Antibody Fv variants against a RelE/StbE family toxin

The starting design was an antibody Fv modelled against a RelE/StbE family addiction module toxin from Bacillota, with both chains resting on an arginine-rich surface made mostly of loops. All structures and binding effects here were computed rather than measured, and may be mistaken.

Target: MKYKIVRTDKADEQLREITFYIAEDSGSIDIALNYLDKIEAAINDLEDFSMSGSIPRYSILRKQGYRVLIVERHLIFYKVDDNKRTVIIYAIVDGRREYRNLI

Starting design: VH: QVQLVQSGAEVKKPGASVKVSCKGSGYTLEGYNMHWVRQAPGQRLEWIGEIILVVDHAYYNQKFKGRVTLTVDISASTAYMELSSLRSEDTAVYYCARVPPVEPGKPYEEVWGQGTLVTVSS VL: DVVMTQSPLSLPVTPGEPASISCRSSQSLLGSEGYTYLNWYLQKPGQSPQLLIYGASNRASGVPDRFSGSGSGTDFTLKISRVEAEDVGVYYCMQSGSTPYTFGQGTKVEIK

The predicted pose of the binder on its target:
């Protein structure tokens, strides 16, 4: 049975920023759109595989119920609300950054 | 004070494997990444890969695809780099480095191991 | 791969005088979050590399204030305002904006 996917306004903003900078950095909208497709495909897989993400080693994030998908250099932080059968995407951040302040 | 102590020098034959250890003292695994870099004689530094400790995930330089494995034993505070199918071109000093995630405007410090010489000769 | 090109490759210096090393990347090192993924390292003879500058312009902990970094985009400079004898070694720029991370050729600084 499929889970509903919702994204916070913050996650949407972060995804737009990532896509924009990839387009500028590469000089290619096609490269940026391919990357966006990878992120969206990984998120969409959570409809059927809501528990597939890694459990973070940071105890605070783990205890809050976060799970993490990894796409290229980006970490996608999400939680699962089993009662509502909903996956909530909280943040999409560069794995090189101190992301605890960005979630 | 954080220190990274690497395993001792190794002499290997072509086709063998080597596993270099990198043990931290005062080391906390949360919030850090471990990098591996090598330097062949007279050559520039060359990045091998990194392991993102928060999710236990490694990124590799594609030059080493299929030949390098990065792992961490959290309980022992030790990182490992294993390089297989050794060639004479792999003769180099191998360094580990503990690198914090980047936060603009915040202090940033890296800690490097002393280096491990790996010599590959027939 | 991002190519990092340093100039000069050899830099003989007189103690007390300024020195300047340039580094150019084949693509922008500015990340989506406004951080520039450019570091400078010094490798003294027989030692591991040590970080001098991160984010193009920020001195690492414990690095003397005679070292400064500047630049943006693809063009970067390391300056030493007054060279000291302990500053000899090979200086590397390094990018961490794109995998694989890559280093410049190195600039050997030595006392003439």

Numbering is sequential along each chain, and binder residues are marked heavy or light. In CDR-H2, heavy E50 and D56 formed salt bridges with target R73 and R57, respectively, while heavy V55 lay against target V68 and I70. Heavy V102 in CDR-H3 paired its backbone with those of target R96 and E98. The light chain reached target Y21, R73, R96 and R97. Each candidate was built on and compared with the running best, initially this design.

Light E33Q was predicted to be harmless, with no clear gain, and was not kept. The CDR-L1 glutamate had formed a salt bridge with target R97. The Fv now sat differently, with the glutamine hydrogen-bonded to the backbone of target K38 and resting on A42, so the result said little about the bridge itself.

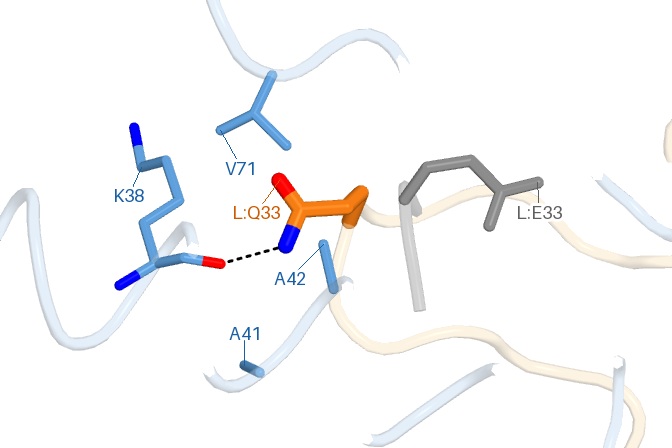
Light E33Q near target K38 and A42, with the old binder laid onto the new pose (old side chain gray, new orange, target residues blue). Only one of the repeated predictions is pictured each time, with dashes for its possible hydrogen bonds; the text follows the consensus of the predictions, so the two can differ.

Heavy I52Q lowered predicted affinity. The isoleucine had only grazed target G95, yet the variant could not be placed reliably. That slight contact did not explain the loss, though a nonpolar residue may help shape CDR-H2.

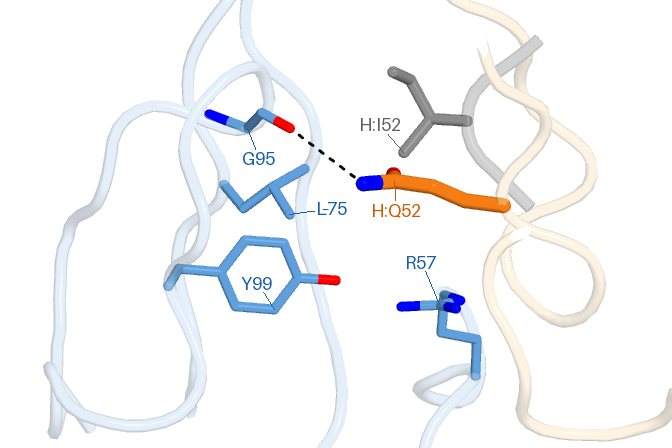
Heavy I52Q with target R57, L75, G95 and Y99.

Heavy E30D, E50I and P104S were together disfavored by the calculation. The original residues had, respectively, leaned on target Y58, paired with R73 and brushed R97. No dependable binding mode emerged. Leaving the arginine without its acidic partner was one plausible cause.

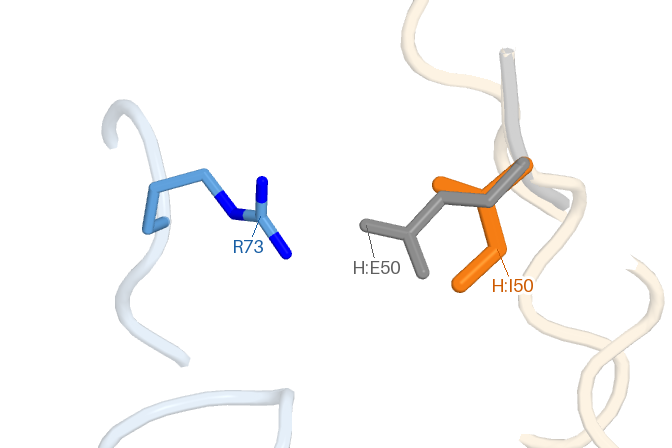
Heavy E50I beside target R73, with the variant laid onto the earlier design's pose.

The candidate with light Y37F and S96D was expected to be a weaker binder. Both original residues had met target R96, the tyrosine by packing and the serine through a backbone hydrogen bond. The new placement was uncertain, and the effects of losing a hydroxyl and adding a charge could not be separated.

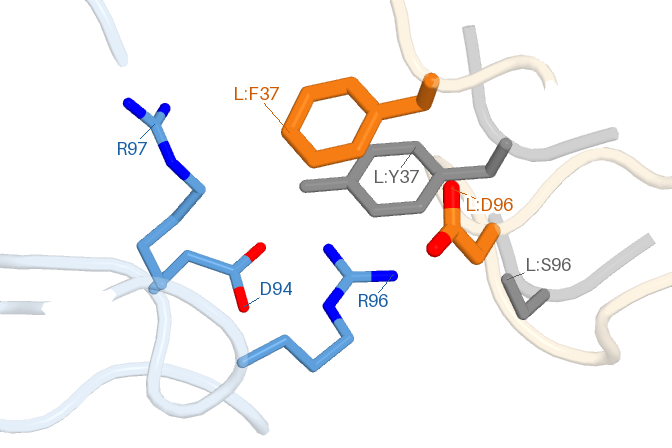
Light Y37F and S96D with target D94, R96 and R97.

Heavy V55I with light S98A was predicted to be harmful. The valine had fitted against target V68 and I70, while the serine had skimmed R96. The complex was poorly defined. An extra carbon may have crowded the hydrophobic patch, or the serine may have supported CDR-L3.

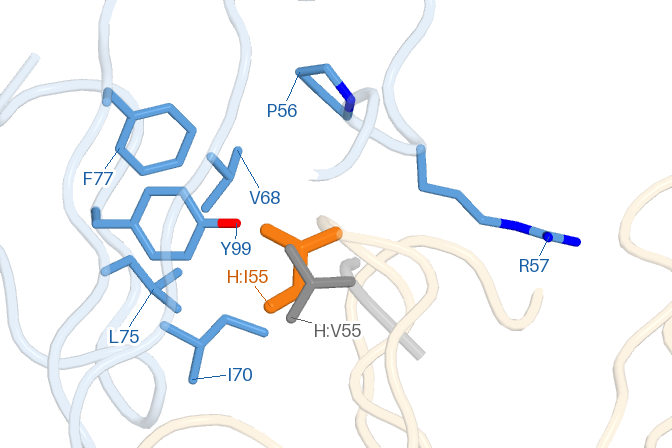
Heavy V55I among target residues including V68, I70 and L75.

Predicted affinity decreased with heavy E30A and D56A. The alanines removed side chains that had rested on target Y58 and formed a salt bridge with R57. No reliable arrangement was found, but losing two acids probably suited this basic surface poorly.

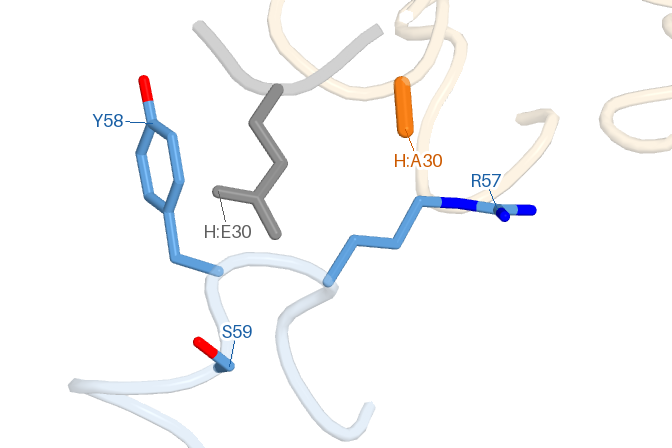
Heavy E30A near target R57, Y58 and S59, with the variant laid onto the earlier design's pose.

Light T99D was predicted to be helpful and gave a new running best. The CDR-L3 threonine had scarcely reached target R73, whereas aspartate formed a salt bridge with it. Heavy E30 also gained a hydrogen bond to the backbone of target S59. A second carboxylate on the arginine, alongside heavy E50, was the likely benefit.

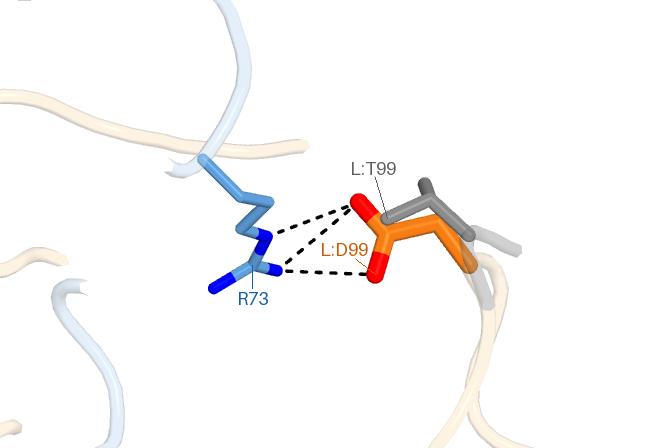
Light T99D beside target R73.

Heavy E30L with light S98D was strongly disfavored by the calculation. The glutamate had contacted target Y58 and hydrogen-bonded to the backbone of S59, which a leucine side chain cannot do. The serine had only brushed target R96. With no trustworthy placement, either change could have been responsible.

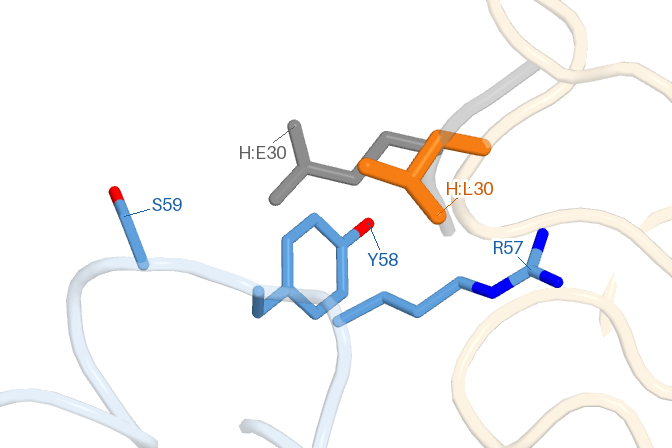
Heavy E30L with target R57, Y58 and S59.

Heavy E50S with P101Y was expected to give a much weaker binder. Serine removed one charged partner of target R73, and tyrosine replaced a compact proline that had lain against E98. The resulting geometry was unclear, although both lost charge pairing and a disturbed CDR-H3 were plausible.

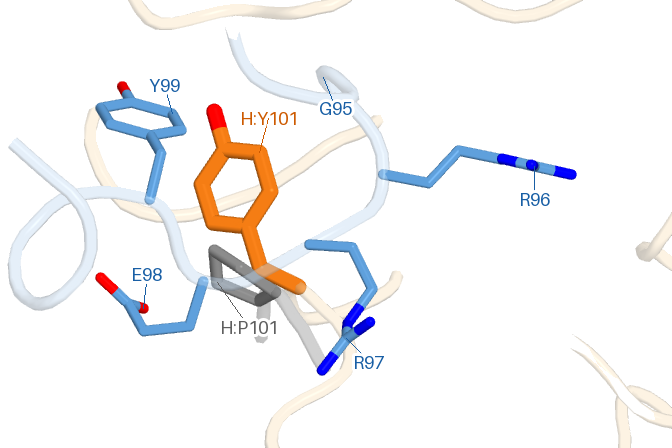
Heavy P101Y beside target residues G95 to Y99.

Heavy E50D, L53I and V102I increased predicted affinity, and all three were carried forward. Their own contacts were preserved: a salt bridge to target R73, a marginal touch on R57, and backbone pairing with R96 and E98, respectively. Elsewhere, heavy N33 gained a hydrogen bond to the backbone of target G95, heavy V55 reached target L75, and heavy P101 moved from target E98 to Y99. Hydrogen bonds from heavy E103 to target N101 and from light G97 to target R96 were lost. These conservative changes may have adjusted the overall fit, but none could be credited alone.

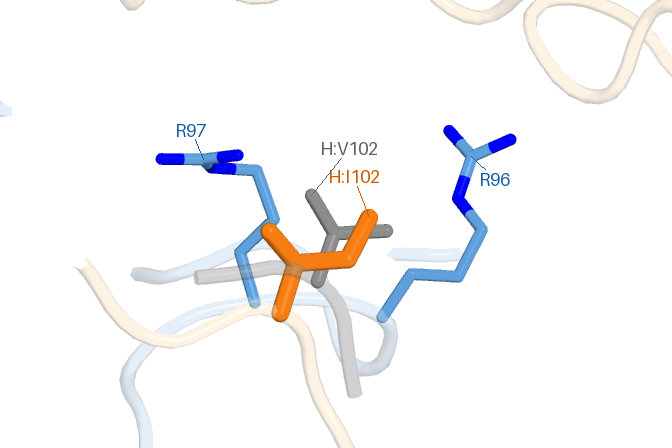
Heavy V102I with target R96 and R97.

Heavy N33D and E103D with light D99S were predicted to be harmful. Heavy D33 lost the bond to target G95, and light S99 lost the bridge to target R73. Heavy E103 had by then paired with target R100, whereas the shorter aspartate sat near target E98, where like charges probably repelled.

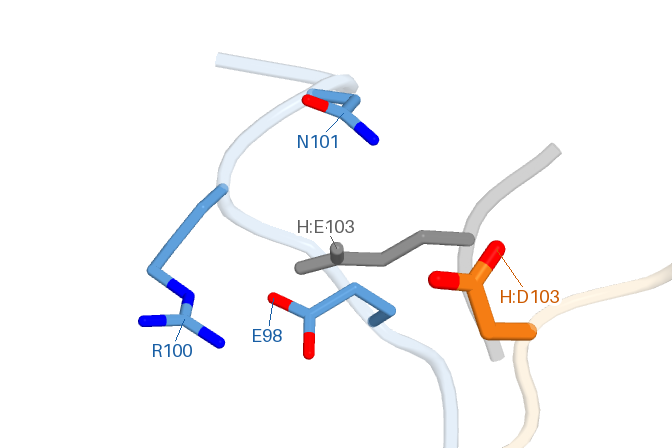
Heavy E103D with target E98, R100 and N101.

The calculation disfavored heavy H57V with light S96T. Valine still rested on target I70, and threonine kept the backbone hydrogen bond to target R96, so the contacts did not account for the decline.

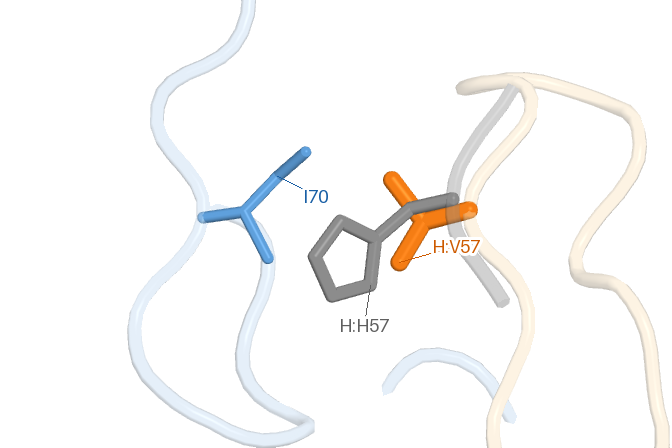
Heavy H57V beside target I70.

Heavy I102P with light D99S sharply decreased predicted affinity. The isoleucine's backbone had paired with target R96 and E98, and proline lacks the amide hydrogen that such pairing uses. Serine also removed a charged partner of target R73. Both probably contributed, although the variant's placement was unresolved.

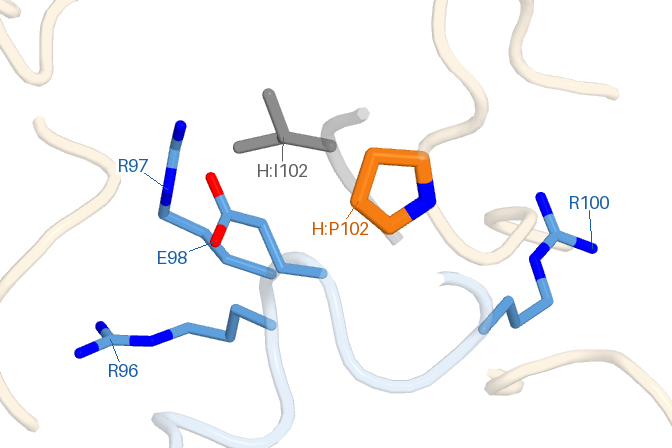
Heavy I102P near target R96, R97, E98 and R100, with the variant laid onto the earlier design's pose.

The candidate with heavy G31T, light Y35L and light Y101D was expected to bind more weakly. The glycine's backbone had hydrogen-bonded to target Y99 and R100, whereas threonine leaned on Y58 instead. Light position 35 had no persistent contact before or after, and light position 101 lost faint contacts with target R73 and R96. Glycine may have allowed a CDR-H1 shape that threonine could not adopt.

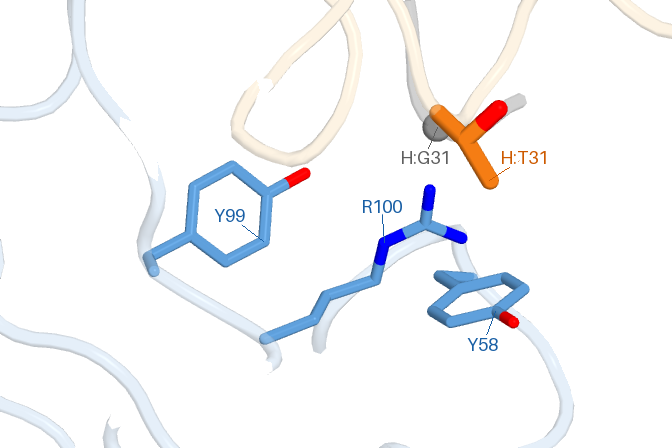
Heavy G31T with target Y58, Y99 and R100.

Heavy I102V with light G97L was favored by the calculation and became the running best. The restored valine kept the backbone pairing with target R96 and E98. Light L97 made a backbone hydrogen bond to target R96, which the glycine had only grazed in the preceding design. Leucine may have steadied CDR-L3 by restricting its backbone, though it was not tested alone.

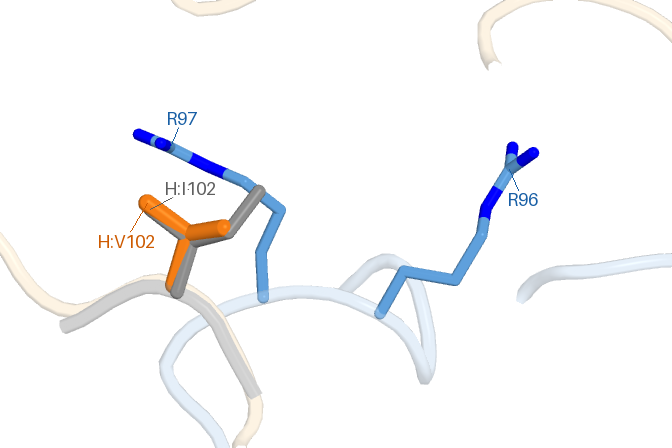
Heavy I102V with target R96 and R97.

Heavy E30D with V54I was predicted to be harmful. The shorter acid lost the hydrogen bonds to target S59 and most of its contact with Y58. Isoleucine retained valine's contacts with target P56, R57 and Y99, but neighboring heavy V55 lost touch with target L75. Reduced reach seemed the more direct explanation, although added bulk could also have mattered.

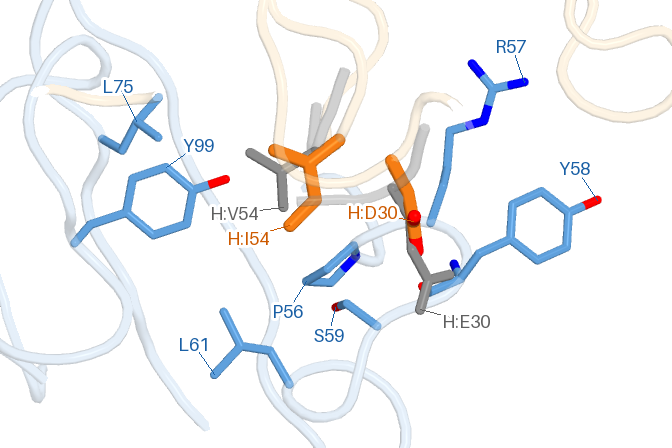
Heavy V54I and E30D with target residues including P56, Y58, S59 and Y99.

Predicted affinity fell steeply with heavy D50P, heavy P101D and light D99Y. Both salt bridges to target R73 disappeared, the Fv shifted, and heavy V102 lost its backbone bond to target R96. A hydrogen bond from heavy D101 to target Y99 and packing of light Y99 against target R96 apparently did not compensate.

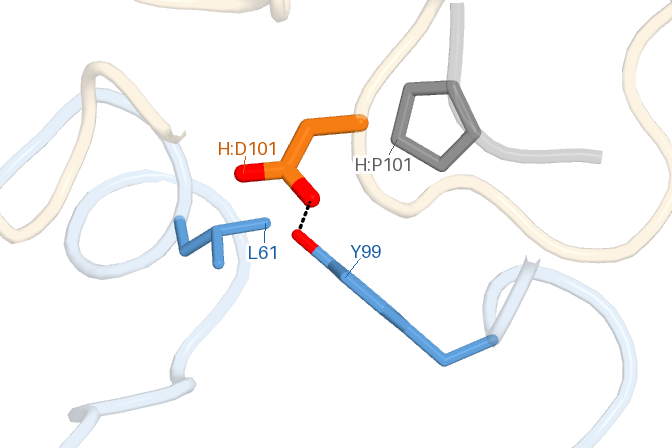
Heavy P101D near target L61 and Y99, with the old binder laid onto the new pose.

The best design overall carried heavy E50D and L53I with light G97L and T99D. Its interface was modelled with confidence, and it was expected to be a much stronger binder than the start.

Final design: VH: QVQLVQSGAEVKKPGASVKVSCKGSGYTLEGYNMHWVRQAPGQRLEWIGDIIIVVDHAYYNQKFKGRVTLTVDISASTAYMELSSLRSEDTAVYYCARVPPVEPGKPYEEVWGQGTLVTVSS VL: DVVMTQSPLSLPVTPGEPASISCRSSQSLLGSEGYTYLNWYLQKPGQSPQLLIYGASNRASGVPDRFSGSGSGTDFTLKISRVEAEDVGVYYCMQSLSDPYTFGQGTKVEIK

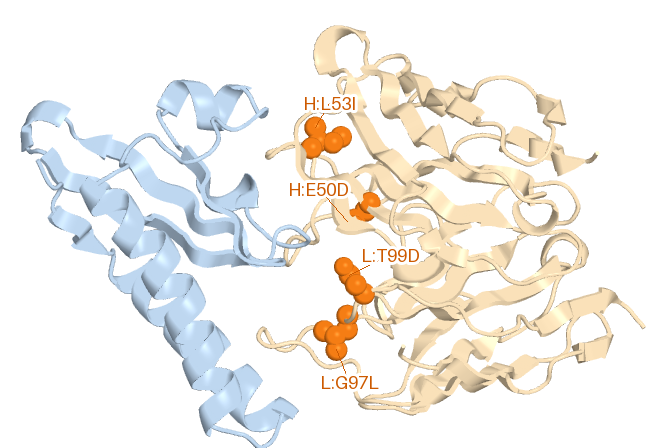
The final complex, with the target pale blue, the binder pale orange and side chains that differ from the start as orange spheres.

Against this target, the predictions favored acids placed where they could pair with arginines: aspartates at heavy 50 and light 99 for target R73, and at heavy 56 for target R57. Light D99 had the clearest support, because the other retained changes came in groups. Favored designs also kept a glutamate at heavy 30 long enough to reach target S59, and compact valines at heavy 54 and 55 against target P56, V68, I70, L75 and Y99. Backbone hydrogen bonds held the target stretch from R96 to R100, using glycine at heavy 31, valine or isoleucine at heavy 102, serine at light 96 and leucine at light 97.

The predictions disfavored glutamine at heavy 52, along with combinations that stripped the acids from target R73 or R57, put proline at heavy 102, or enlarged heavy 54 or 55. Negative charge alone was not enough, since candidates adding aspartate at heavy 33 or 101, or at light 96, 98 or 101, were all predicted to bind more weakly.